Substitutions at the interface between a helical minibinder and a bacterial phosphatase domain

The starting design is an 82-residue helical minibinder that rests its second, third and fourth helices against a phosphotyrosine protein phosphatase I domain-containing protein from an Acidimicrobiia bacterium. All structures and binding outcomes described here are computational predictions, and none has been measured experimentally.

Target sequence: MRVLYLCPHGAAKSVIATALTRDLAERRGVDVVANNAGTEPDATLNPIALNALHTRGLDYADPPRRVEGADIEAADLVVTLGCDVEDLPAVPSTLIDWSDVPDASADVEQLISILEQRIAELVVANTGLRAT

Starting binder sequence: GEEALERRMIRLAAGNNSAAYKPVFAAFSRAYLAKHYPGLPPGSPTEILKKLSKKQRREFYKEILKLQRRVQRKADALAAQQ

Here is the predicted structure of the unmutated complex.
Amino acid sequence: MRVLYLCPHGAAKSVIATALTRDLAERRGVDVVANNAGTEPDATLNPIALNALHTRGLDYADPPRRVEGADIEAADLVVTLGCDVEDLPAVPSTLIDWSDVPDASADVEQLISILEQRIAELVVANTGLRAT
Amino acid sequence: GEEALERRMIRLAAGNNSAAYKPVFAAFSRAYLAKHYPGLPPGSPTEILKKLSKKQRREFYKEILKLQRRVQRKADALAAQQ
Repeated sequence: MRVLYLCPHGAAKSVIATALTRDLAERRGVDVVANNAGTEPDATLNPIALNALHTRGLDYADPPRRVEGADIEAADLVVTLGCDVEDLPAVPSTLIDWSDVPDASADVEQLISILEQRIAELVVANTGLRAT
Repeated sequence: GEEALERRMIRLAAGNNSAAYKPVFAAFSRAYLAKHYPGLPPGSPTEILKKLSKKQRREFYKEILKLQRRVQRKADALAAQQ
């Protein structure tokens, strides 16, 4: 199961969501592949996001990148974290809107708490039946 | 047609068959774009999307989100009957 997390800058919210999803999938032994991109990517990763992940023993090193149409077409789920849907370069087959989550710079701990809960629910809903 | 493709999407969503769902959704999107924006050259949904204005893309995505919600609602209802 392929999940694509998108935000405008590709540098904070989507990076955190990707790292948390990969960690959960590894710990639970479920077949989930998570990636992320931005619609208007920054040049570098957000230090607030990187520090919050590092504190949790999670590393993320890939620079922000622009979302491609092929990324969206390959994904089983596309999750938007504040980017405009009309800016996407392809039509996602399944779209989940998480634009209501806080920005990392506003409250990174609340952002992570919300994402952890939603990611757990998303993984269970899309892999729990197949993991058995 | 679009109606038949939507029925296929509902059945495939109810069965959690994402691999089969994706190409049916792409076919629906292509048919929708051809019907509602007929002056554009033929192509993949992605190629046609790039030729739409920002307003047209917003309108298209609004309708696609309505479709996805409708498909999911009917897929859930269908799955509950089993």

The binder straddles a target loop running from Pro89 to Ser93, covering it with Tyr21, Phe25, Leu49 and Phe60, while Tyr61 and Gln68 hydrogen-bond to its backbone. On one flank, binder Thr46 and Lys22 meet target Glu73 and Asp76, respectively. On the other, binder Arg58 pairs with target Glu86. Each variant is built on and compared with the best design so far, called the reference. All substitutions are in the binder.

What K22Y with F25N does, in the prediction, is reduce binding. In the second helix, Lys22 forms a salt bridge with target Asp76, and Phe25 covers target Val91, Pro92 and Ser93. The variant cannot be placed reliably, and either the lost charge or the lost aromatic ring could be responsible.

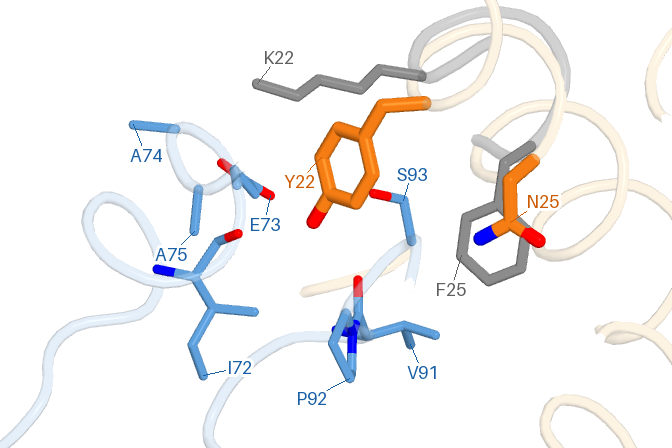
K22Y and F25N overlaid on the earlier pose near target Ala74, Ala75 and Val91 to Ser93, with old side chains gray, new ones orange and target residues blue. In every panel, a dashed line is a polar contact in that particular model; a bond that most other predictions lack is treated as absent in the text.

Consider next K22Y with L49F, which is predicted to hurt binding. Lysine's charge is again removed, and a rigid ring replaces the third-helix leucine lying against target Ala90. With no dependable pose, the effects cannot be separated.

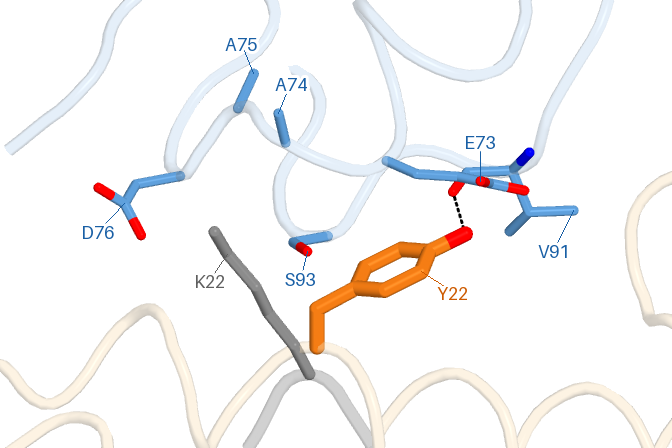
K22Y beside target Glu73 to Asp76 and Ser93.

Here F60H, Y61R and Q68M together lower predicted binding. In the reference, these fourth-helix residues cover target Val91, Val85 and Glu86 and hydrogen-bond to the loop backbone. The variant's placement is uncertain, plausibly because histidine and arginine bring polarity to a nonpolar patch and methionine cannot reproduce glutamine's hydrogen bonds.

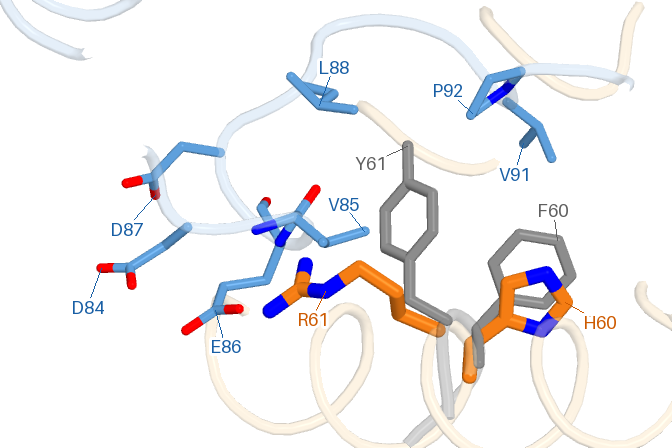
Y61R and F60H overlaid on the earlier pose near target Val85, Glu86 and Val91.

The K22G, R58A and Q68D substitutions reduce predicted affinity. They remove the salt bridges to target Asp76 and Glu86, and aspartate is shorter than glutamine and cannot donate hydrogen bonds to backbone carbonyls. No clear binding mode emerges.

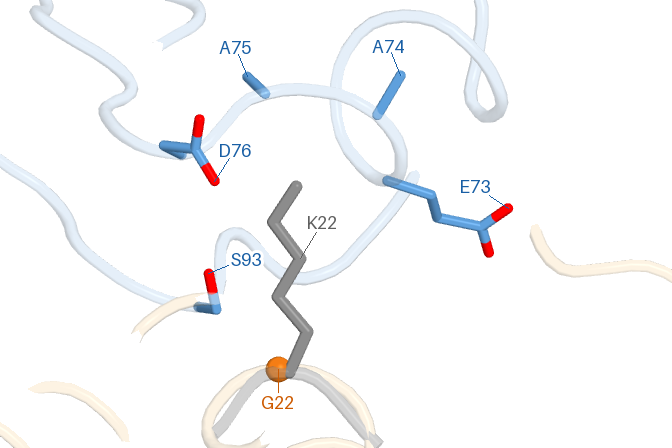
K22G overlaid on the earlier pose near target Glu73 to Asp76.

Variant K22E/R58F is predicted to be affinity-lowering. Its position on the target is unresolved, but glutamate would face the like charge of target Asp76, and phenylalanine offers no charge to target Glu86.

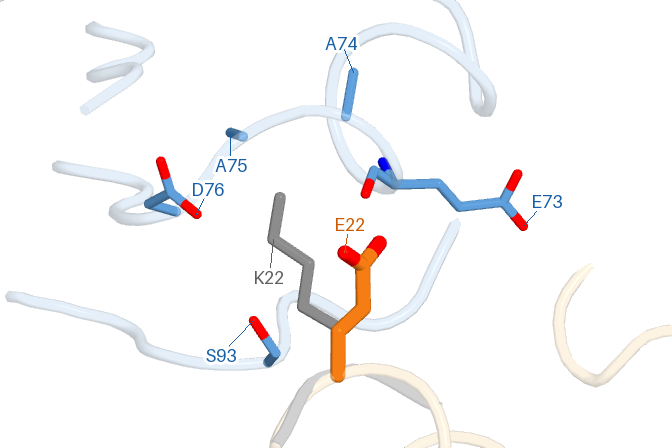
K22E overlaid on the earlier pose near target Glu73 and Asp76.

The modelled effect of F25Y with R58M is to reduce binding, again without a trustworthy pose. Tyrosine adds a hydroxyl to the ring that lies over target Val91 to Ser93, while methionine gives up the salt bridge to target Glu86. Either may be costly.

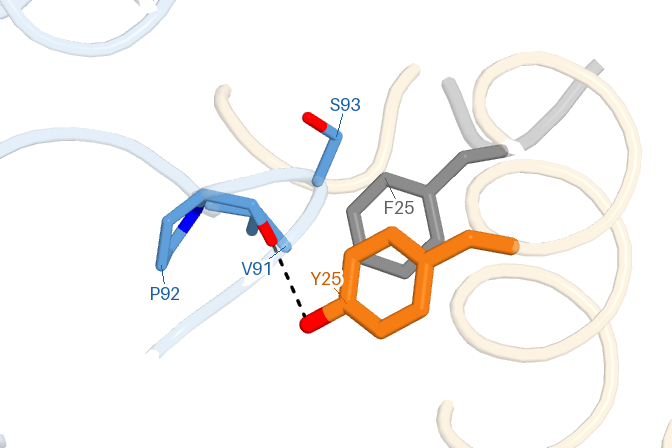
F25Y beside target Val91, Pro92 and Ser93.

The next variant combines Y21H, F25M and R57L, and is expected to hurt binding. It replaces both large rings beside target Ser93 and removes the arginine that hydrogen-bonds to the backbone of target Glu86. The complex is too uncertain to show which loss matters.

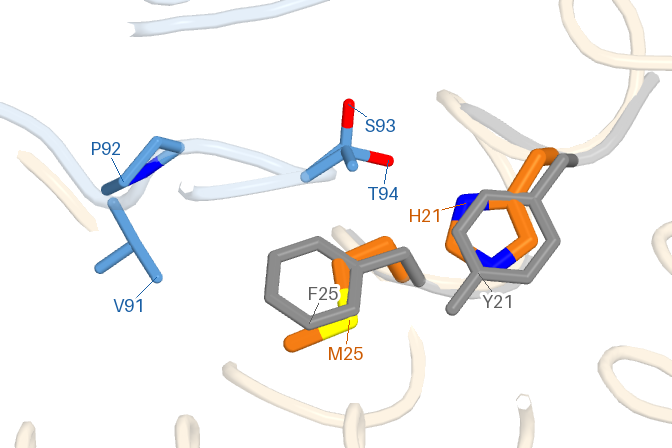
F25M and Y21H overlaid on the earlier pose near target Val91 to Thr94.

Here K54R keeps predicted binding about steady. Lys54, in the fourth helix, lies against target Glu86, whereas arginine forms a salt bridge with neighbouring Asp87. Exchanging one contact for another on this acidic flank apparently gains little, and the starting design remains the reference.

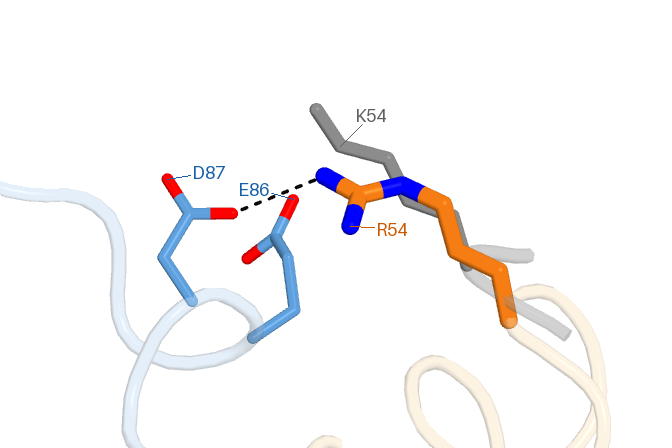
K54R beside target Glu86 and Asp87.

The L49M substitution enhances predicted affinity. Leucine contacts target Ala90, while the longer, unbranched methionine also reaches Val91, suggesting a better fit to this nonpolar stretch. The surroundings adjust as well: binder Pro45 and Thr46 gain contacts with Val91, while Thr46 loses its hydrogen bond to target Glu73 and Arg57 its bond to Glu86. This variant becomes the reference.

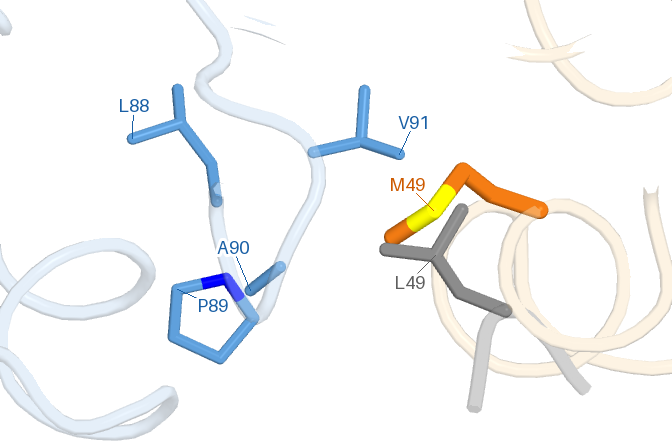
L49M beside target Leu88 to Val91.

Variant A19I/Y61T/I64M is predicted to be strongly affinity-enhancing. Ala19 and Ile64 have no persistent contact with the target, whereas Ile19 packs against target Met1 and Asp76, and Met64 against Val91. Thr61 gives up tyrosine's contacts with target Val85 and Pro92 and its hydrogen bond to Ala90, instead lying against Glu86 and Val91. Closer enclosure of Val91 and the added patch at Met1 may explain the gain, although no single substitution can be credited. All three are carried forward.

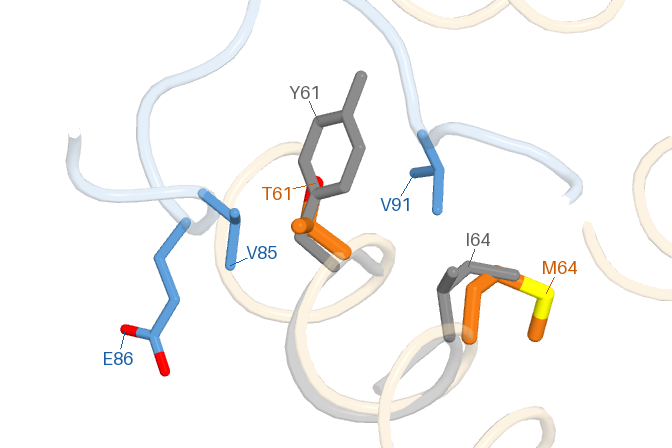
Y61T and I64M near target Val85, Glu86 and Val91, with the old binder overlaid on the new pose.

What P45K does, according to the prediction, is sharply reduce binding. Pro45 only grazes target Glu73, while lysine forms a salt bridge with it and a hydrogen bond to the Val91 backbone. However, binder Thr46 loses its packing against target Gly69 and its backbone hydrogen bond to Glu73, and Ile19 leaves target Asp76. Proline may help shape the start of the third helix, a role that new polar contacts would not replace.

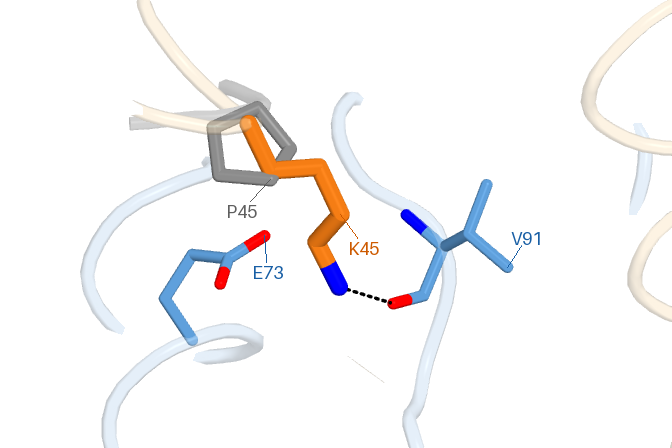
P45K beside target Glu73 and Val91.

Turning to F60D, the prediction is that it hurts binding. Phenylalanine packs against target Val91, but the short, charged aspartate makes no lasting contact. Binder Met49 also loses its hold on target Ala90 and Val91. Despite gains elsewhere, including a salt bridge from binder Arg58 to target Asp84, the nonpolar cluster appears to depend on the ring.

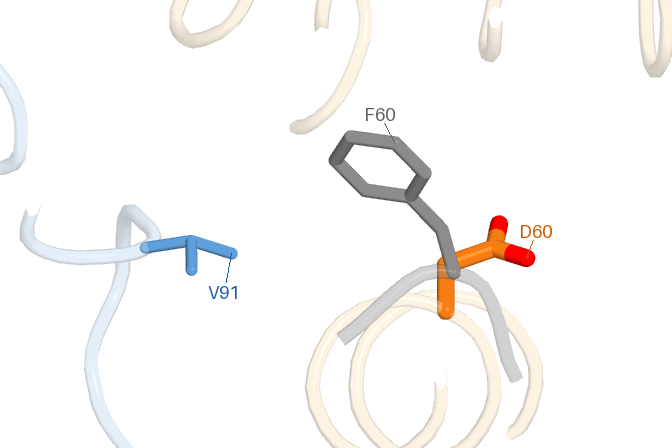
F60D beside target Val91.

Here K22R with T46S raises predicted binding. Arginine keeps the salt bridge to target Asp76 and the contact with Ser93, packs against Ala74, and hydrogen-bonds to the backbone of Glu73 instead of Ala74. Serine preserves the hydrogen bonds to Glu73 that threonine makes in this reference, but no longer touches target Ala90, and binder Arg58 loses a salt bridge to target Asp87. Arginine's broad guanidinium group may suit this site, though the contacts do not clearly explain the gain. The pair joins the reference.

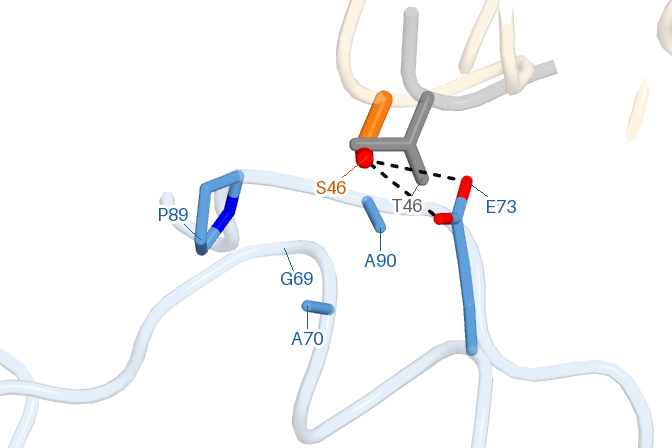
T46S beside target Gly69, Glu73 and Ala90.

The R22F, M49L and T61D substitutions greatly reduce predicted affinity, leaving no credible pose. They remove the charge facing target Asp76, reverse the earlier favorable change at position 49, and put a carboxylate where threonine meets target Glu86 and Val91. Each is a plausible contributor.

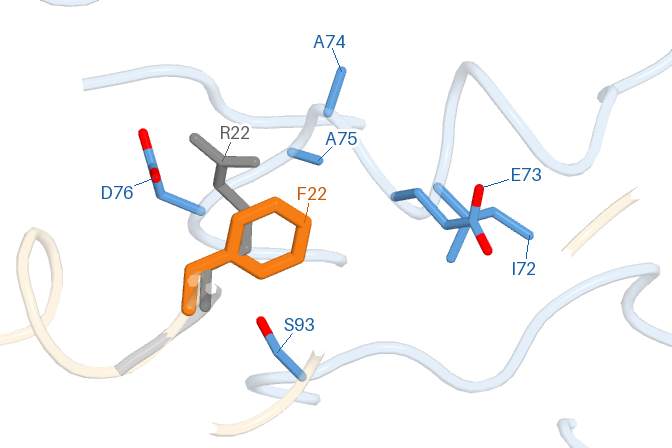
R22F overlaid on the earlier pose near target Glu73, Asp76 and Ser93.

Variant P45I/R57K/R58E is predicted to be strongly affinity-lowering. Isoleucine, like proline, only brushes target Glu73, but binder Ser44 loses its hydrogen bond to that residue and Ser46 its packing against it. Position 57 has no stable contact before or after, while Glu58 forfeits the salt bridge to target Glu86. Both the charge reversal and a disturbed helix start could contribute.

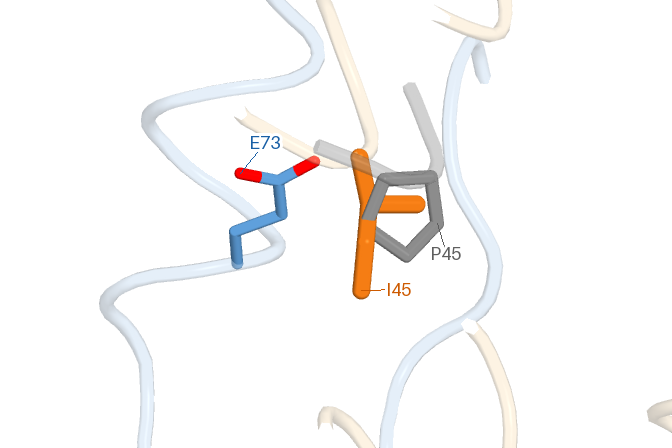
P45I beside target Glu73.

The computed effect of R22H with S44V is a large reduction in binding. Histidine is shorter than arginine and mostly uncharged, making it a poor partner for target Asp76. Valine lacks the hydroxyl with which Ser44, in the loop before the third helix, hydrogen-bonds to target Glu73. The model finds no convincing placement.

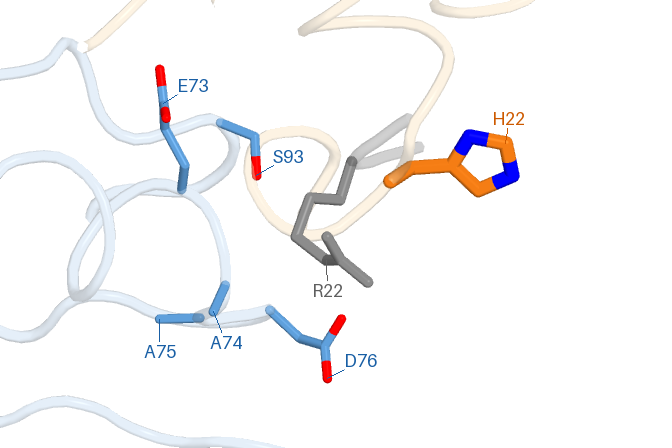
R22H overlaid on the earlier pose near target Glu73, Asp76 and Ser93.

Consider R22N with T61I, which is expected to hurt binding. Asparagine hydrogen-bonds to target Ser93 and the backbone of Glu73 and Ala75, but has no salt bridge to Asp76. Isoleucine retains threonine's contacts with target Glu86 and Val91. The lost charge is therefore the likelier cause, although it is not tested alone.

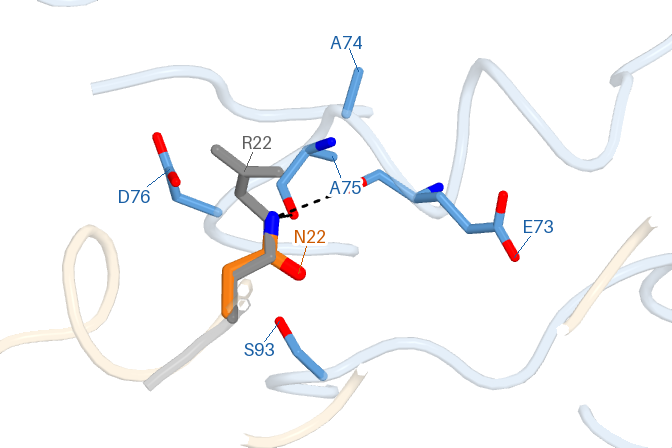
R22N beside target Glu73, Ala75, Asp76 and Ser93.

Here F25L lowers predicted binding sharply. Phenylalanine spans target Val91 and Ser93, whereas leucine reaches only Ser93. Binder Ile19 also loses target Met1 and Asp76, and Arg22 loses its hydrogen bond to the Glu73 backbone. New salt bridges from binder Arg58 to target Asp84 and Asp87 do not compensate, suggesting that the ring seats the whole second helix.

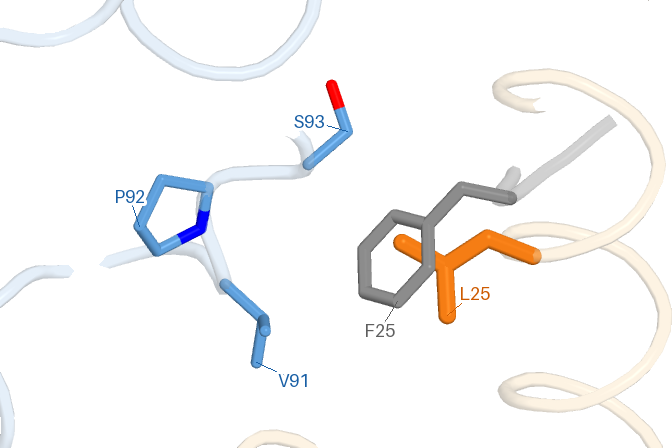
F25L beside target Val91, Pro92 and Ser93.

The best design overall therefore carries A19I, K22R, T46S, L49M, Y61T and I64M. It is predicted to bind far better than the starting design, and its interface is modelled with confidence.

Final binder sequence: GEEALERRMIRLAAGNNSIAYRPVFAAFSRAYLAKHYPGLPPGSPSEIMKKLSKKQRREFTKEMLKLQRRVQRKADALAAQQ

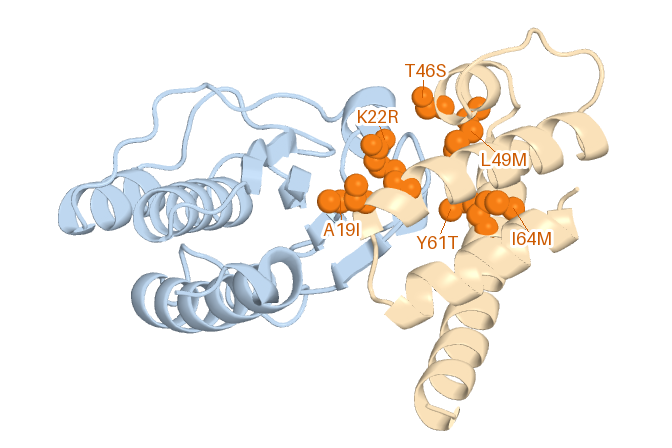
The final complex, with the target pale blue, the binder pale orange and side chains that differ from the start as orange spheres.

The predictions favor, above all, nonpolar enclosure of target Val91 and its loop. On the binder, this means phenylalanine at positions 25 and 60 and a flexible methionine at 49, the choices best supported by single substitutions. Thr61 and Met64 complete the cluster and Ile19 extends the interface to target Met1, though these three are supported only as a group. Binder Tyr21, Leu65 and Gln68 line the edges, with the glutamine hydrogen-bonding to the backbone of target Pro92 and Ser93.

On the acidic flanks, the predictions favor a long, positive side chain at binder position 22 for target Asp76, arginine at 58 for Glu86, and small hydroxyl-bearing residues at 44 and 46 for Glu73, with Pro45 kept between them. These preferences rest mostly on combined substitutions. The changes to avoid are shrinking or charging the side chains at 25 and 60, removing the positive charge at 22 or 58, and replacing Pro45. An added salt bridge is not in itself a predicted gain, particularly when it comes at the expense of existing packing.